Side-chain replacements in a nanobody directed at the regulator RpiR

The nanobody covered a surface of the clostridial HTH-type transcriptional regulator RpiR where helices and adjoining loops met a β-strand. All structures and binding outcomes described here were computed predictions rather than measurements.

Target sequence: MTIFDTIEKNRKFLNKNENYLLKYILENIEKVSNMRIQDLSKETFTSTATIVRFCNKLSYSGYSEFKANLRNSIDRENNHKKISDNMFLFDDIAKTKDLINDSLIDEVISIIHDAEKIDFYGEGSSKDVCIDISRKFHLVEKNCRYFNDSSIMYSTASDLDSKTLIIAISMSGETSQVIKAVNIAKTRGCRIICVTSVGYNTLANLSDKCLFIFSSEYEINNIKFKSRVTANAIMEYVFFRYLDKYL

Starting nanobody: QVQLVETGGGLVQAGGSLRLSCAASGSTFSTYNVGWFRQAPGKEREFVATINHNGTITYYADSVKGRFTISRDNGKNMVYLQMHSLKPEDTAIYYCAAATQLGGPLENLYDYWGQGTQVTVSS

Predicted starting complex, target first:
């Protein structure tokens, strides 16, 4: 049983001050794993006696044992990432599943269904996601396209109207070509749905609906990349939910 | 249609505590991500805190970190903002807002807004 399993099991027994302390710890795990009790006390406005009682409620003898178990959980996670890079892929899928809100998916598929046309914006590996999902929606006779040339993407966006839906895919949410095209499309009254990593980025700020995903950076033999597997997964889930409702 | 109802506002002395509550009339919060925003007189509305639908993700504005805690009780269909160490600068109308995506500080992502509850912190 991990420290996180213990926390979840005992969360209901925590009082107001202990819940505040727990929220801070969960938001600052790496930092707290290296903090003295006096520093945690100061940061959380929680007495050291309250911190010790909190640790005792989680079956630890005190803060030192709690902190050691928190550090062990961090070290175990880091070792897991070093041992198998494809396990981070499955962790990202699991985390992305936890972000799924069925009401949001119902809203998204309704917007897709009502749209006369769908333009997919994506660059690099995100374009491959656009290609794949556009082929799927063609099977159900949605008028879809994606773009190989950003200049064509911009000029096409300038002639759109509110009957075209934009689905923009960018892991960072900061891909300049995608942002530019989205801004043009917004001046034409298009609705914008984005697929982007969890966070507060430019694309999310421009969008009407956001399908947030987790996309970890992998390093294999000094080569770094971000997988699009979770973007593919969420778009396929949207497609299957669309089939289930409208076909 | 969904209406959001904030409660728990009031007058409190500096250093005091309040707990705000947010509920949706005629529906459950189990499908909503919730954000708290506030607006002081003559100022723009600003982000305070957000919580996702199952309570596993929270985010806070820097101005309230360490003093405010957002939480939810899906069994009671309630979202709470526990406020401690209140300052006169915290005086504002506090709004809850709901979305099916995790909106955070991005007001454009919230579909439903409450009418607000006044929090006044006297010196």

Residues were numbered sequentially along each chain, without an antibody numbering scheme. Every replacement was made in the nanobody, and each mutant was compared with the baseline, the best design up to that point.

1. P105L reduced predicted binding. Pro105 of CDR3 had rested against the target's Tyr200, whereas the leucine mutant could not be placed reliably. Proline restricts the backbone, so its removal may have loosened the loop.

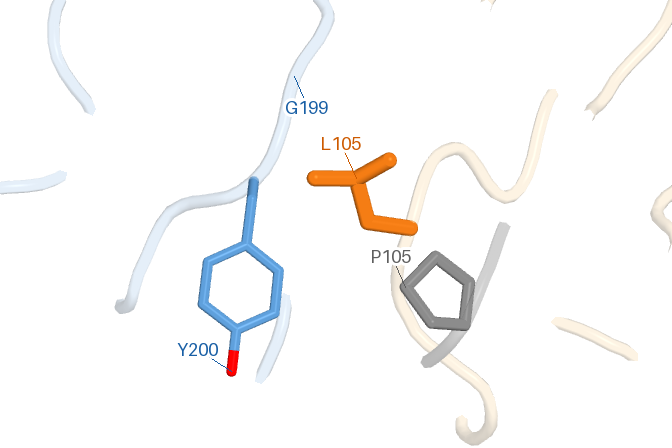
P105L near target Gly199 and Tyr200, with the old side chain gray, the new one orange and target residues blue. Only one of the repeated predictions is pictured each time, with dashes for its possible hydrogen bonds; the discussion ignores those that don't recur across predictions.

2. With N108H, predicted binding improved, and this mutant became the baseline. Asn108 of CDR3 had hydrogen-bonded to the target backbone at Ala204, Asn205 and Ser207; histidine kept the Ser207 bond and still lay against Asn205. Elsewhere, nanobody Thr56 gained a hydrogen bond to Asp98 and Leu102 met Leu99, while Thr100 lost its bond to Glu107 and Asp111 its salt bridge to Lys209. These mixed changes did not clearly explain the gain.

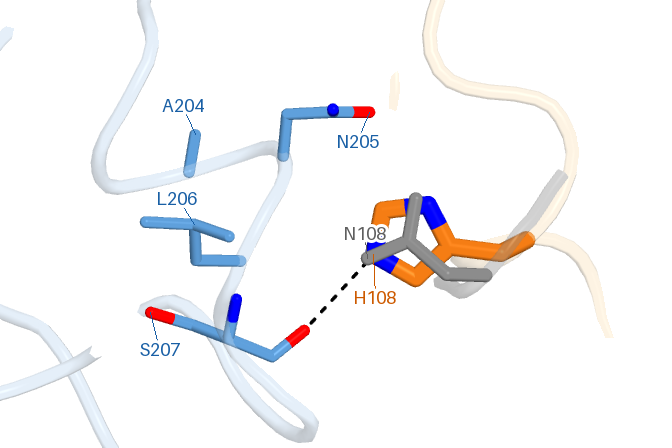
N108H beside target Ala204, Asn205, Leu206 and Ser207.

3. T31E+Y59H left predicted binding essentially unchanged and was not retained. In CDR1, Glu31 preserved the backbone hydrogen bond to target Asn101 and added a bond to Ser103. In CDR2, Tyr59 had contacted target Val198, but histidine only grazed Tyr200. Nanobody Thr100 exchanged its bond to Asn101 for one to Glu107, so gains and losses may have cancelled.

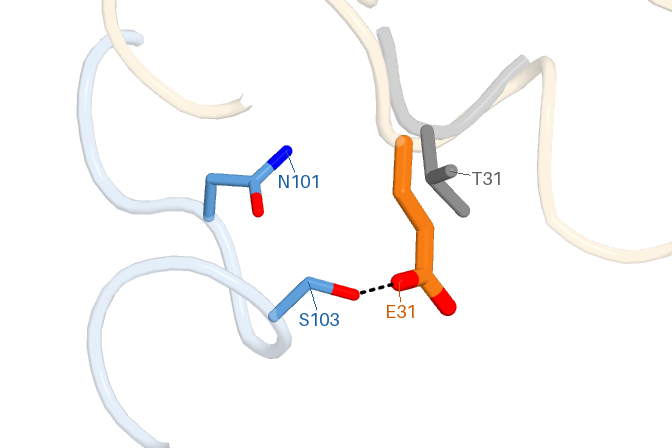
T31E with target Asn101 and Ser103.

4. G104Y made no appreciable difference to predicted binding, and the baseline stood. Gly104 of CDR3 had no stable partner, while tyrosine lay against target Val198 and Gly199. Nanobody Ile57 also gained contact with Asp98, and Thr100 with Glu107. The site evidently had room for a ring, though the added contacts brought no benefit.

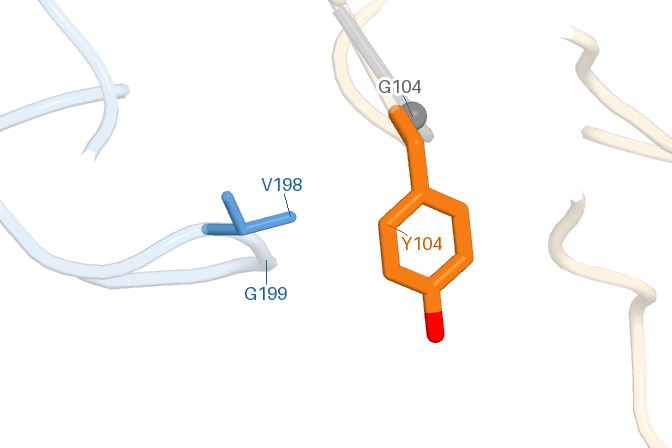
G104Y next to target Val198 and Gly199.

5. Predicted binding was greatly reduced by Q101W. Gln101 of CDR3 had touched target Leu104 and hydrogen-bonded to the backbone of Cys210. No dependable binding mode emerged with tryptophan, suggesting that this baseline did not accommodate the large indole in place of a flexible amide.

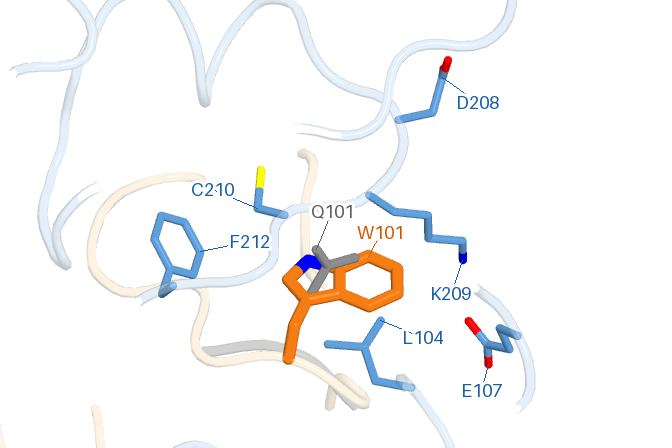
Q101W laid onto the baseline pose, near target Leu104, Glu107, Lys209 and Cys210.

6. Y59F+L106T sharply reduced predicted binding and left the nanobody's position uncertain. Tyr59 had contacted target Val198, and Leu106 of CDR3 had nestled against Tyr200, Ala204 and Asn205. The shorter, more polar threonine may have filled that site poorly, although the loss of the Tyr59 hydroxyl could also have contributed.

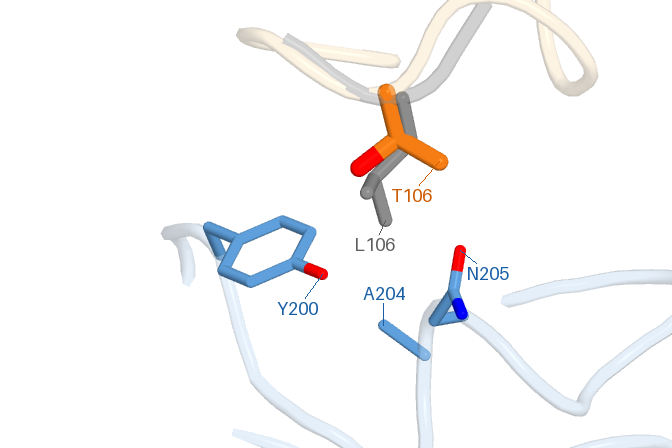
L106T superimposed on the baseline pose, with target Tyr200, Ala204 and Asn205.

7. L106Y also produced a large reduction in predicted binding. Leucine's contacts with target Tyr200, Ala204 and Asn205 gave way to an unresolved arrangement. A rigid ring was probably a poor match for a site that had held a branched aliphatic side chain.

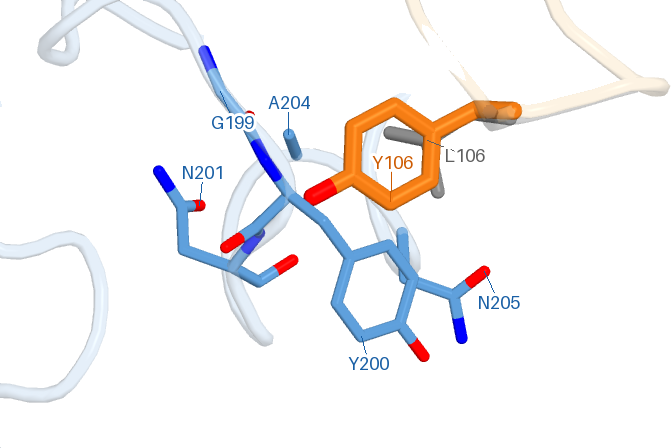
L106Y overlaid on the baseline pose, beside target Tyr200, Ala204 and Asn205.

8. For N54F+L102G, predicted binding was strongly reduced, and no credible complex was obtained. The pair removed both the hydrogen bond from Asn54 of CDR2 to target Asp98 and the side chain with which Leu102 of CDR3 had covered Leu99. Lost hydrophobic contact was a plausible cause, but the two effects were not separated.

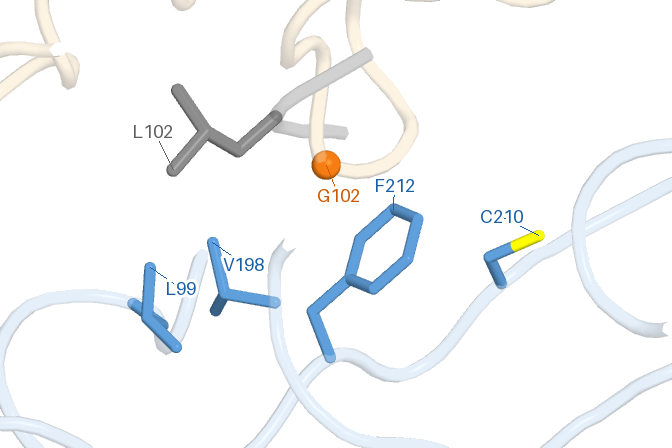
L102G laid onto the baseline pose, facing target Leu99, Val198, Cys210 and Phe212.

9. Predicted binding was about the same after T56S, which was not carried forward. Serine reproduced the hydrogen bond from Thr56 of CDR2 to target Asp98. Both residues offer a hydroxyl to the carboxylate, and threonine's methyl group appeared dispensable.

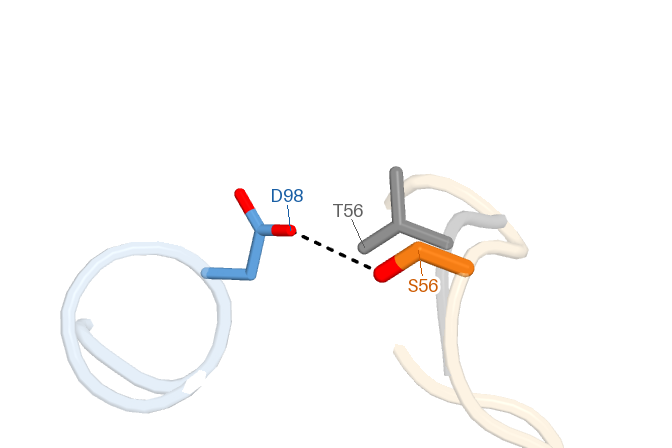
T56S opposite target Asp98.

10. P105Y greatly reduced predicted binding. Proline had lain against target Tyr200, but the tyrosine mutant found no well-defined placement. Together with P105L, this suggested that CDR3 relied on proline's compactness or backbone constraint.

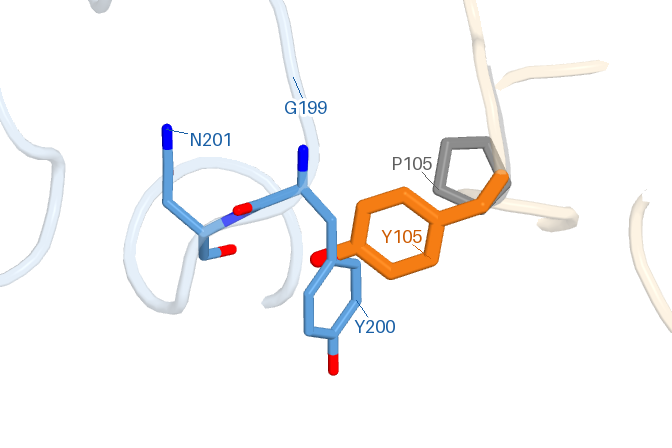
P105Y superimposed on the baseline pose, near target Gly199, Tyr200 and Asn201.

11. A large reduction in predicted binding followed L102A. Shortening the leucine that had contacted target Leu99 was enough, by itself, to leave the complex poorly defined. A methyl group presumably could not cover this hydrophobic surface.

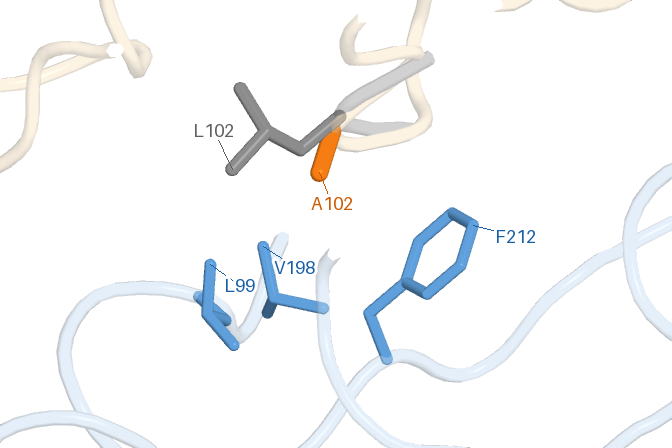
L102A overlaid on the baseline pose, with target Leu99, Val198 and Phe212.

12. L106F reduced predicted binding severely, with no reliable arrangement replacing leucine's fit against target Tyr200, Ala204 and Asn205. Since phenylalanine lacks tyrosine's hydroxyl, ring size or shape was the likelier difficulty in both aromatic mutants.

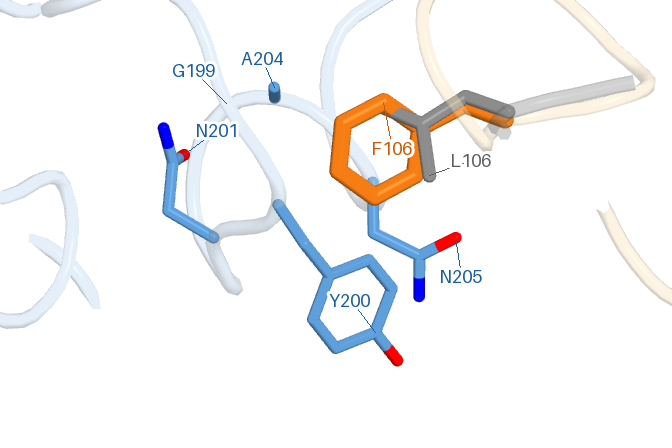
L106F beside target Tyr200, Ala204 and Asn205.

13. N54I+L102F improved predicted binding and became the baseline. Ile54 traded the hydrogen bond to target Asp98 for side-chain packing against it, while Phe102 extended the Leu99 contact to Val198 and Phe212. Nanobody His53, Ile57 and Tyr59 gained contacts with Asn101, Lys95 and Gly199, respectively, whereas Thr100 lost Leu104 and Leu106 lost Asn205. Fuller coverage of the hydrophobic patch would fit the L102A result, but neither replacement was tested alone.

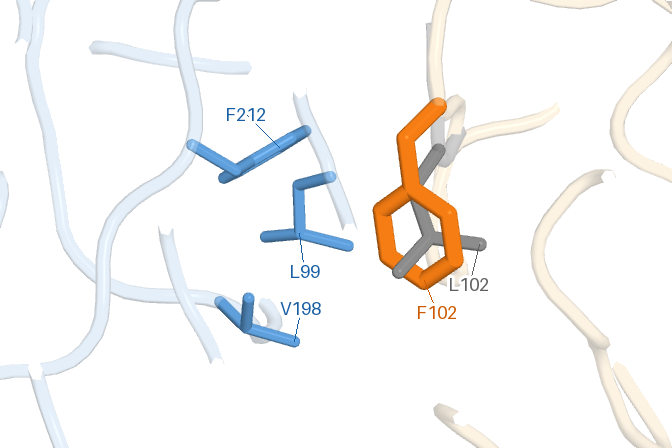
L102F with target Leu99, Val198 and Phe212.

14. Q101W, made on this baseline, greatly improved predicted binding and was carried forward. Glutamine had touched target Leu104 and bonded to the Cys210 backbone. Tryptophan lay against Leu104, Glu107, Val108, Ile193, Lys209, Cys210 and Leu211 and hydrogen-bonded to Glu107, and the salt bridge from nanobody Asp111 to Lys209 returned. The indole seemed suited to this largely nonpolar site between helix and strand, which also offered an acceptor for its NH. Only N54I+L102F distinguished this mutant from mutant 5, so that pair may have positioned CDR3 to admit the ring.

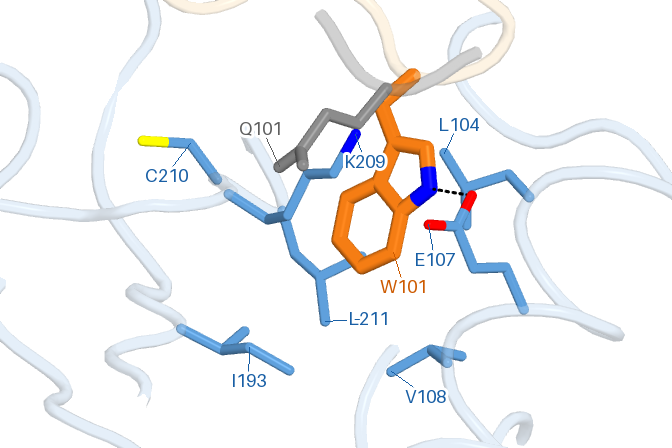
Q101W among target Leu104, Glu107, Val108, Ile193, Lys209, Cys210 and Leu211.

15. Predicted binding was heavily reduced with N33S+H53F, for which the docking geometry was uncertain. Asn33 of CDR1 had only brushed target Asn101, whereas His53 of CDR2 had leaned on it and hydrogen-bonded to the Ile100 backbone. Phenylalanine's side chain cannot form that bond, a possible explanation, though N33S could not be excluded.

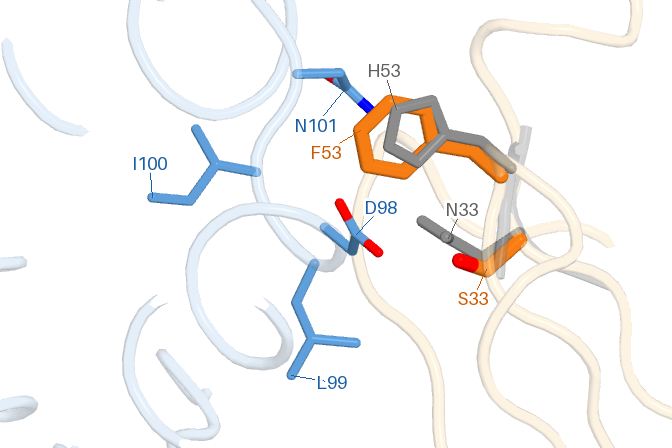
H53F and N33S laid onto the baseline pose, near target Asp98, Leu99, Ile100 and Asn101.

16. T56N+T100G reduced predicted binding. Asn56 kept the hydrogen bond to target Asp98 and also lay against it. Thr100 of CDR3 had made a backbone bond to Asn101 and contacted Ser103, but glycine only skimmed Asn101 and Leu104, and the Asp111 salt bridge disappeared. A more flexible CDR3 was a plausible cause, although the pairing prevented firm attribution.

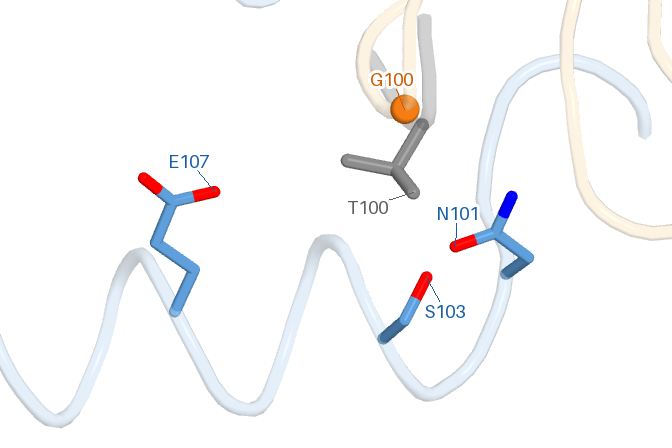
T100G near target Asn101, Ser103 and Glu107.

The best design overall was mutant 14, carrying N54I+Q101W+L102F+N108H. Its interface was modelled confidently, and its predicted binding was greatly improved over the starting nanobody.

Final nanobody: QVQLVETGGGLVQAGGSLRLSCAASGSTFSTYNVGWFRQAPGKEREFVATINHIGTITYYADSVKGRFTISRDNGKNMVYLQMHSLKPEDTAIYYCAAATWFGGPLEHLYDYWGQGTQVTVSS

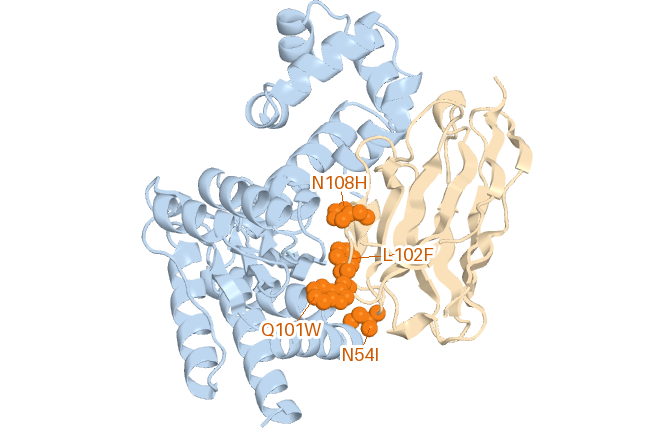
The final complex, with the target pale blue, the nanobody pale orange and side chains differing from the start as orange spheres.

The predictions favored an interface led by CDR3, with Phe102 over the target's Leu99, Val198 and Phe212, and Trp101 between the Leu104 helix and the Cys210 strand. Tryptophan was favored only once Ile54 and Phe102 were present. Near target Tyr200, the preference was for compact Pro105 and aliphatic Leu106, with His108 bonding to the neighboring target backbone. The favored polar contacts joined nanobody His53 to the Ile100 backbone, Thr31 and Thr100 to Asn101, a small hydroxyl side chain at position 56 to Asp98, and Asp111 to Lys209. The predictions argued against shrinking residue 102, replacing Pro105 with larger residues or placing aromatic rings at 106 and, less certainly, against removing the polar side chains at 53 and 100.